# Substitutions at the interface of a minibinder and a DUF3127 protein

The starting design is a helical, 90-residue minibinder that lies against the β-strands of a DUF3127 domain-containing protein from Bacteroidota. All structures and outcomes described here are computed predictions and have not been verified by measurement.

Target: MSQFQLKNVRIKVINPTVQVSDKFSKREFVVTDSSNGNYPQDILFQSTQDKCALLDSFQLNDHVDVSFNIRGREWTSPQGEIKYFTSLEAWRIERASNAPAPPAPEDFGIPSGGGTPLETSNDESDDLPF

Starting design: DSAYYEFKMFLFDMVEDLSEEEGIPEDIAKELKKKAIDNFDSSIEDIRKALMDVVKNADEEDRKKVRELAENALQVVEYFKKKMKEEESQ

Co-folded model of the target and the binder:
């Protein structure tokens, strides 16, 4: 399964854990991804069960890397309406590295500067992003 | 087990999205999720009765919307109970 990660995003909102039943709990949080420059993106994540505690070590405005899965499903309601459900399930949160990549090389093994990670398959680098 | 986890995740997401879209009170949406999850091992008829109790307790102005949401929740339960039985048979 491919792993997804947003890097160096800012925690904007941390909601309290919701205990839906003794068998299911869920926690939502929002990060701002400012890599788009003029159009920051506020992105909703959720964690479930024991992963709700991931947020306990963080505060608003902390910069983090979020590892997550994308969940999606088509659903046809009993009334025949077709809907699509997409959610982002976070399973790891780490403090972001504040050090930029060295200016040279400009990518992860050749000239640095915005190259994609090279050991992939893009996701099988120094540890397995994918 | 993965099917049971998928049931809980999808049920939660579906109820959250539909309840927000229709303006259903959060307490009612939470009770539907709780009843479906807690009673998942019961018979479909018992689950239906538990969900319809939530519908009956809703304010009259919300009752149609809550019934539709409960029907969606019941359909999700039925789908995943069937999927789990098929996996156990293999």
């Amino acid at each position: 399964m491919s792993q997804f990660q947003l890097k160096n995003v800012r925690i904007k909102v941390i909601n309290p854990t919701v205990q839906v039943s003794d068998k299911f709990s869920k926690r939502e949080f929002v990060v701002t991804d400012s890599s788009n420059g003029n159009y920051p993106q506020d992105i909703l994540f959720q964690s479930t069960q024991d992963k709700c505690a991931l947020l306990d070590s963080f505060q608003l405005n902390d910069h983090v890397d979020v590892s997550f899965n994308i969940r999606g499903r088509e659903w046809t309601s009993p009334q025949g309406e077709i809907k699509y459900f997409t959610s982002l399930e976070a399973w790891r949160i780490e403090r972001a590295s504040n050090a930029p990549a060295p200016p040279a090389p400009e990518d992860f093994g050749i000239p640095s500067g915005g190259g994609t990670p090279l050991e992939t398959s893009n996701d099988e680098s120094d540890d397995l992003p994918f | 087990d993965s099917a049971y986890y998928e049931f809980k995740m999808f049920l939660f997401d579906m109820v959250e999205d539909l309840s927000e879209e229709e303006g259903i009170p959060e307490d009612i949406a939470k009770e539907l999720k709780k009843k479906a999850i807690d009673n998942f091992d019961s018979s479909i008829e018992d689950i239906r009765k538990a969900l319809m109790d939530v519908v009956k307790n809703a304010d009259e102005e919300d009752r149609k919307k809550v019934r539709e949401l409960a029907e969606n929740a019941l359909q999700v339960v039925e789908y995943f109970k069937k999927k789990m039985k098929e996996e156990e048979s293999q």

The binder's helix 1 makes most of the contacts, with hydrophobic side chains against the target's Phe24, Trp75 and Phe85 and acidic ones paired with its Lys26, Arg71 and Lys83. Helix 4 meets the target around Trp75 and Pro78. Each variant is made from, and compared with, the baseline, meaning the best design up to that point.

## Helix 1 across the target's strands

Should the binder carry M9L, its affinity for the target is predicted to rise. Met9 in helix 1 rests on the target's Phe24 and Thr48, whereas Leu9 lies against its Arg71. Leucine is branched and less flexible, and may fit better along the hydrocarbon part of the arginine side chain. M9L enters the baseline.

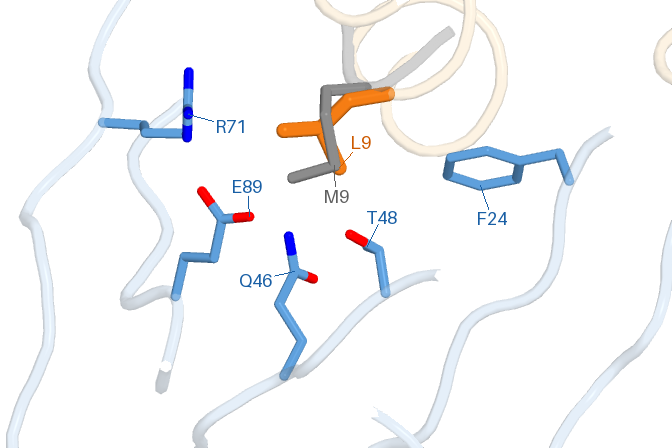
M9L near the target's Phe24, Thr48 and Arg71, with the old side chain in gray, the new one in orange and target residues in blue. Only one of the repeated predictions is pictured each time, with dashes for its possible hydrogen bonds; some don't hold up in repeat predictions, and the text doesn't count them.

For F10M, the bottom line is improved predicted binding. Phe10 touches the target's Arg73, Trp75 and Phe85, and Met10 gives up only Phe85. Elsewhere, the binder's Asp13 gains contact with Phe85, its Met14 reaches Trp75, and its Asp17 forms a salt bridge with the target's Lys83. Replacing a rigid ring with a pliable chain may let these neighbors settle closer. F10M is retained.

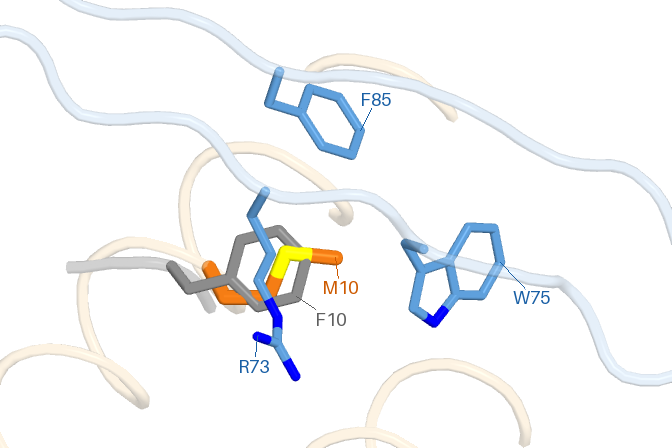
F10M with the target's Arg73, Trp75 and Phe85.

The sequence containing F12V is computed to bind more tightly. Val12 keeps the contacts that Phe12 makes with the target's Phe24 and Lys26, but no longer reaches its Val20. The binder's Glu16 now pairs with Lys26, and in helix 2, Lys33 and Lys34 meet the target's Val20 and Ser21. The smaller side chain plausibly makes room for helix 2 to approach. F12V joins the baseline.

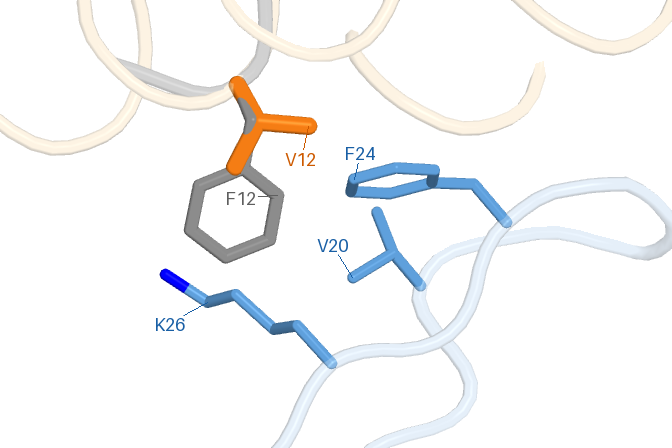
F12V with the target's Val20, Phe24 and Lys26.

## The target's Asp22–Lys23 loop

D38A renders the binder less sticky toward the target in the model. Asp38 in helix 2 hydrogen-bonds to the target's Ser21 and to the backbone of its Asp22, while Ala38 only grazes its Lys23. The binder's Lys34 also loses its contact with Ser21 and its salt bridge to Asp22. The hydrogen bonds apparently outweigh any repulsion between the two nearby aspartates, and Asp38 stays.

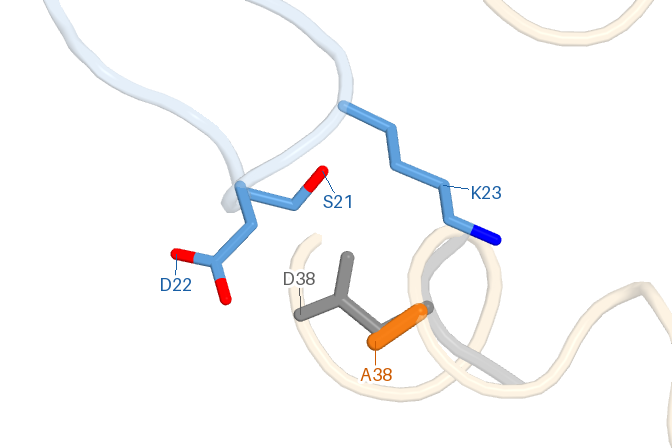
D38A with the target's Ser21, Asp22 and Lys23.

Should the binder carry K8E, its affinity is expected to fall. Lys8 in helix 1 lies against the target's Phe24 and hydrogen-bonds to the backbone of its Lys23. Glu8 keeps the packing but cannot donate a hydrogen bond, which probably accounts for the decline. A new salt bridge from the binder's Asp41 to Lys23 does not compensate, so the baseline keeps Lys8.

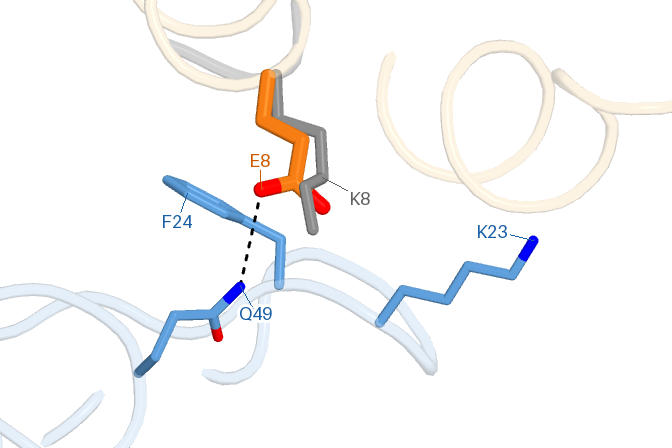
K8E with the target's Lys23, Phe24 and Gln49.

## The surface around the target's Trp75

The bottom line on V76L is much poorer predicted binding. Val76 in helix 4 sits against the target's Trp75. With leucine, the model finds no reliable placement for the binder, so no new contacts can be described. The site may lack room for a longer side chain. The substitution is dropped.

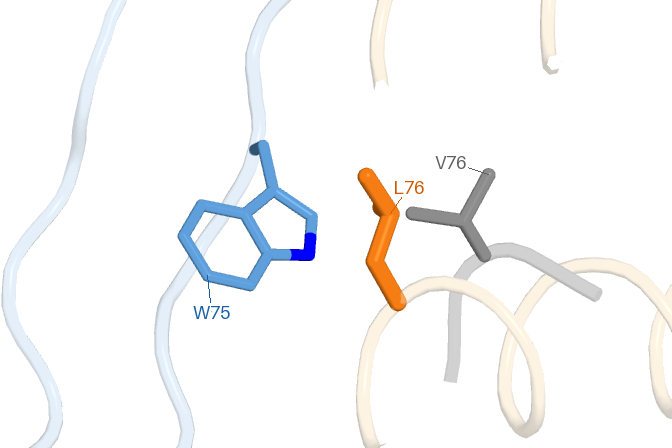
V76L with the target's Trp75.

The sequence containing D17M is predicted to bind far more loosely. Asp17 in helix 1 forms a salt bridge with the target's Lys83 and touches its Phe85, but Met17 merely brushes Lys83. The binder's Asp13 also loses a salt bridge to the target's Arg73. Methionine seems to give up a polar interaction without supplying useful packing in return. The baseline is unchanged.

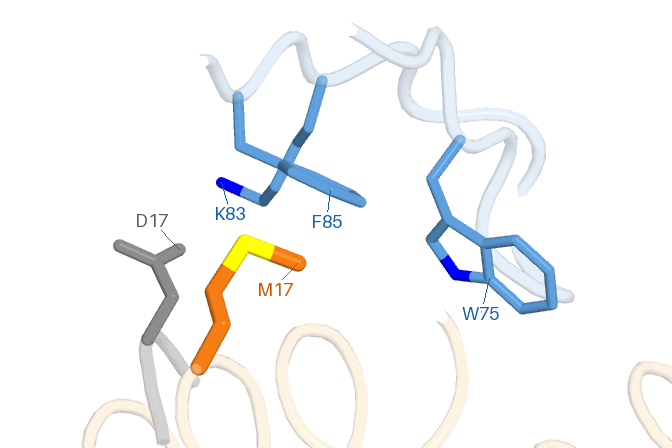
D17M with the target's Trp75, Lys83 and Phe85.

In the model, Q75H makes the binder much less sticky. The binder's Gln75, in helix 4, lies against the target's Trp75 and Pro78 and hydrogen-bonds to the backbone of its Thr76. His75 makes no lasting contact, and the binder's Met14 and Leu18 lose the target's Phe85 and Lys83, respectively. The ring probably cannot reproduce the reach and bonding geometry of the glutamine amide. Gln75 stays.

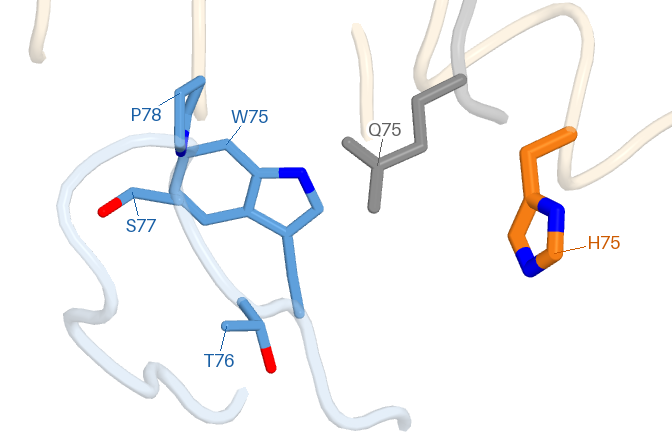
Q75H with the target's Trp75, Thr76, Ser77 and Pro78.

With V76K, the binder's affinity is expected to fall sharply. As with leucine, no dependable pose emerges to show what replaces the contact between the binder's Val76 and the target's Trp75. Both replacements are longer than valine, which suggests a size limit, and lysine adds a charge that may be costly to bury. Val76 is kept.

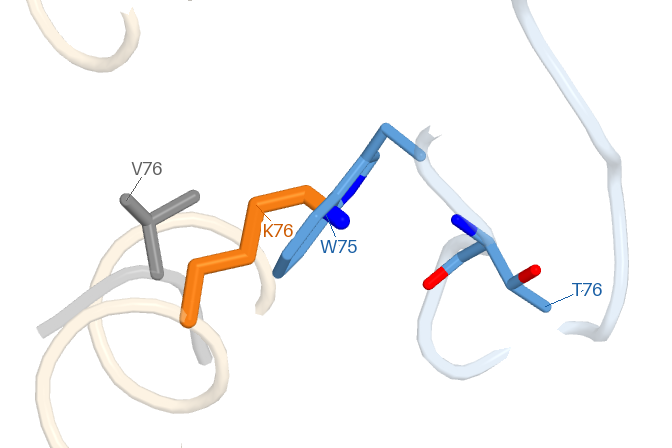
V76K with the target's Trp75 and Thr76, the variant laid onto the earlier design's pose.

For Q75E, the prediction comes down to much poorer binding. The binder's Glu75 leaves the Trp75–Pro78 patch for a different part of the target, touching Ser21 and hydrogen-bonding to the backbone of Asp22. The binder's Met10 loses the target's Arg73, and its Lys34 loses Ser21. Glutamate is nearly the same shape as glutamine, so its charge or its lack of a hydrogen-bond donor is the likely cause. Q75E is discarded.

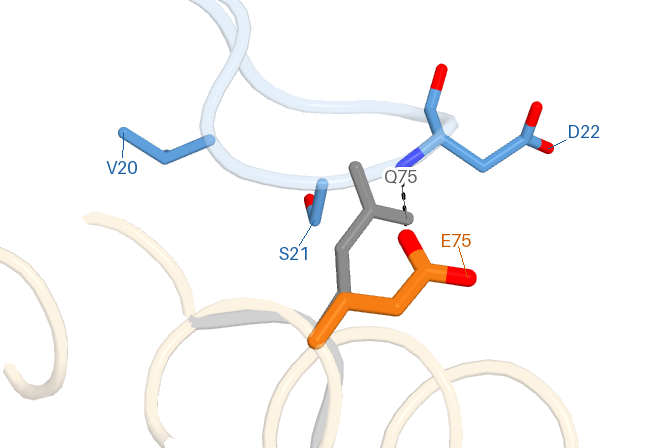
Q75E with the target's Val20, Ser21 and Asp22, the old binder laid onto the new pose.

## Helix 1 beside the target's Arg71 and Lys83

The sequence containing L9A is modelled to bind more loosely. The binder's Leu9 lies against the target's Arg71, whereas Ala9 has no consistent partner and the binder adopts a different pose. Taken with the methionine result, this suggests that position 9 needs enough hydrophobic bulk to reach the target, with leucine fitting best of the three. Leu9 remains.

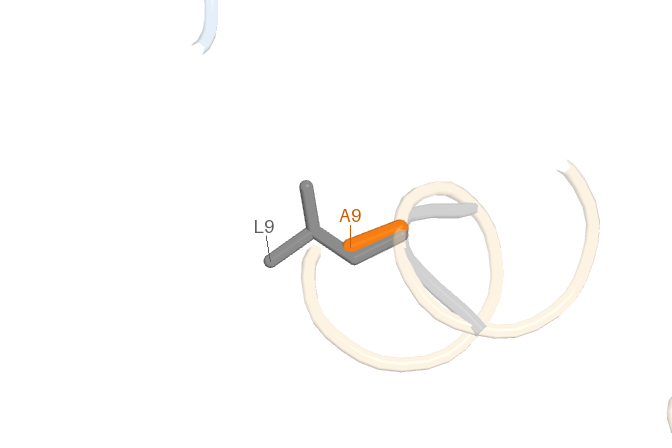
L9A, with the old binder laid onto the new pose and no target residue close enough to be drawn.

D17Y renders the binder stickier toward the target, according to the prediction. Tyr17 gives up the salt bridge from Asp17 to the target's Lys83, but packs against its Trp75, Lys83 and Phe85 and hydrogen-bonds to its Glu81. The binder's Leu18 and Glu21 also lose their interactions with Lys83. A broad ring with a polar tip appears to repay these losses, where methionine could not offset the missing aspartate. D17Y enters the baseline.

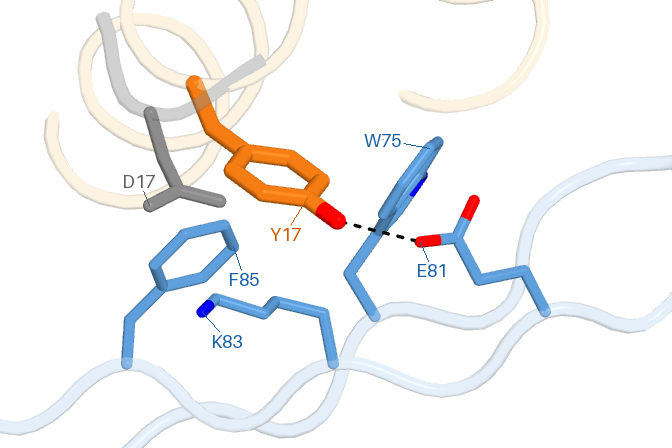
D17Y with the target's Trp75, Glu81, Lys83 and Phe85.

## The binder's chain ends and the loop at position 42

Should the binder carry S2E, its predicted affinity holds roughly steady. Ser2, in the N-terminal loop, has no stable target contact, while Glu2 forms a salt bridge with the target's Arg71. However, the binder's Asp1 loses its own bridge to Arg71, and its Tyr5 loses the target's Phe24. One acidic residue seems simply to replace another, and S2E is not adopted.

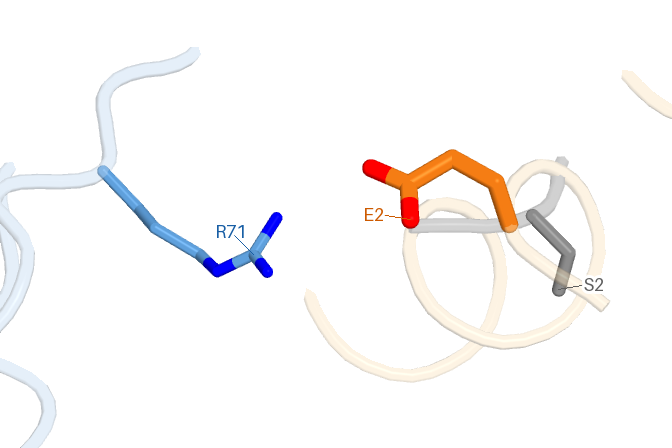
S2E with the target's Arg71.

The bottom line on S42K is essentially unaffected binding in the model. Neither serine nor lysine at this loop position engages the target consistently, which may be why the added charge matters little. The binder's Leu9 and Gln75 lose contact with the target's Phe24 and Pro78, respectively, at no clear cost. Ser42 is kept.

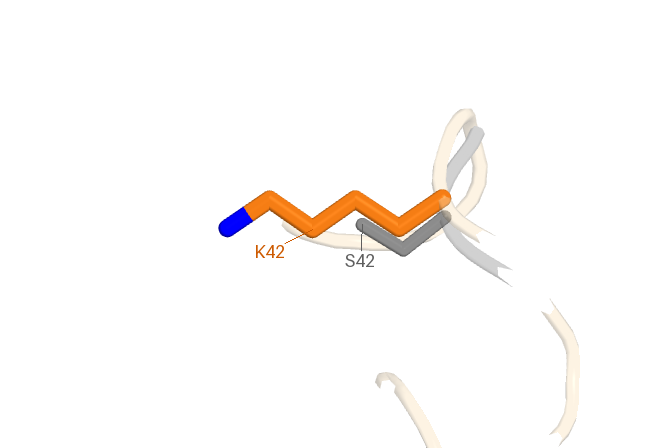
S42K, with no target residue close enough to be drawn.

The sequence containing S89A is computed to bind about as tightly as the baseline. Position 89, at the end of helix 4, makes no sustained target contact with either side chain. The binder's Leu9 again loses the target's Phe24, a distant change that the local contacts do not explain. S89A is not carried forward.

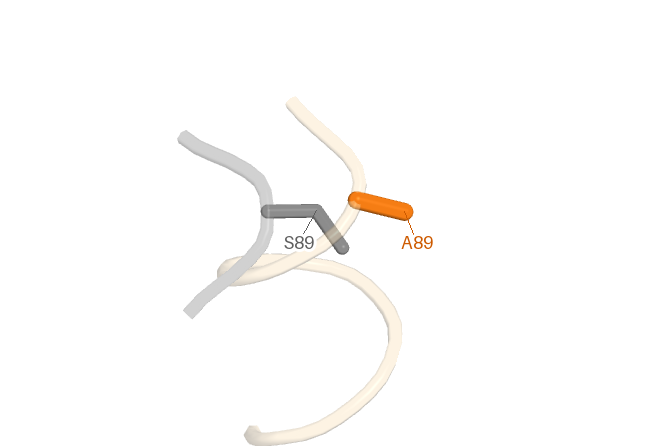
S89A, with no target residue close enough to be drawn.

Y4F leaves the binder about as sticky as before in the prediction. Tyr4 in helix 1 only skims the target's Lys23, and Phe4 rests more fully against it. The hydroxyl seems dispensable, but the added packing brings no clear gain, so Tyr4 stays.

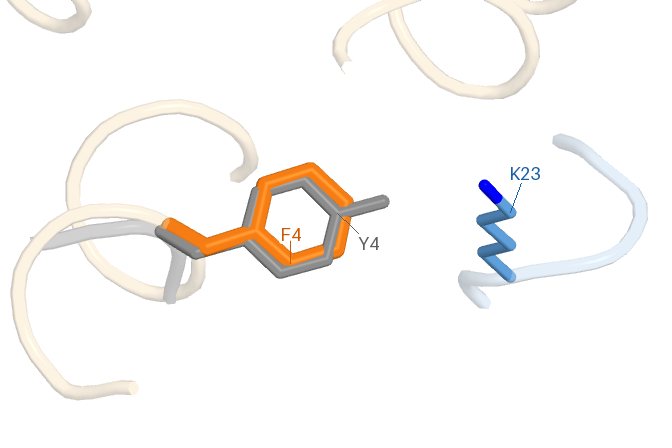
Y4F with the target's Lys23.

## The interface as a whole

The best design combines M9L, F10M, F12V and D17Y, all in helix 1. It is predicted to bind far better than the starting design, and its interface is modelled with confidence.

Final design: DSAYYEFKLMLVDMVEYLSEEEGIPEDIAKELKKKAIDNFDSSIEDIRKALMDVVKNADEEDRKKVRELAENALQVVEYFKKKMKEEESQ

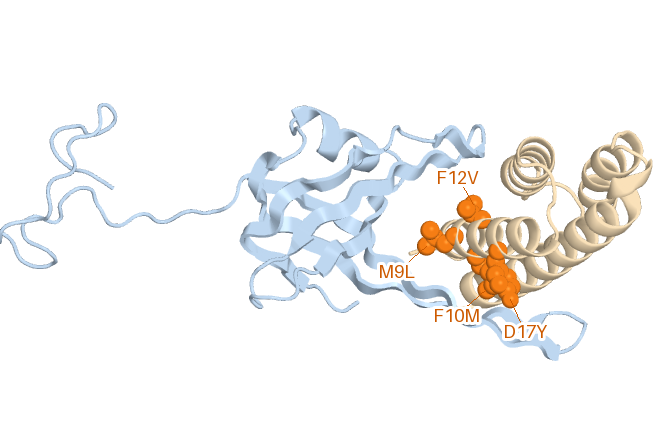
The final complex, with the target in pale blue, the binder in pale orange and the side chains that differ from the start as orange spheres.

The predictions favor a helix 1 whose hydrophobic side chains are matched in size to the target's strands. Leucine at binder position 9 spans the target's Phe24, Arg71 and Arg73, methionine at 10 covers Arg73 and Trp75, and valine at 12 meets Phe24. Tyrosine at 17 combines packing on the target's Trp75, Lys83 and Phe85 with a hydrogen bond to Glu81. Around these, the binder's Asp1, Glu6, Asp13 and Glu16 pair with the target's basic residues, and its Tyr5 hydrogen-bonds to Thr48 and Glu89.

On either side, the predictions favor keeping the binder's Lys8 and Asp38 as hydrogen-bonding partners for the target's Ser21–Lys23 segment, and a neutral amide at binder position 75 with a compact valine at 76 beside the target's Trp75. They disfavor longer side chains at 76, histidine or glutamate at 75, methionine at 17, alanine at 9 or 38, glutamate at 8, and the original phenylalanines at 10 and 12. The substitutions tried at binder positions 2, 4, 42 and 89 make little predicted difference.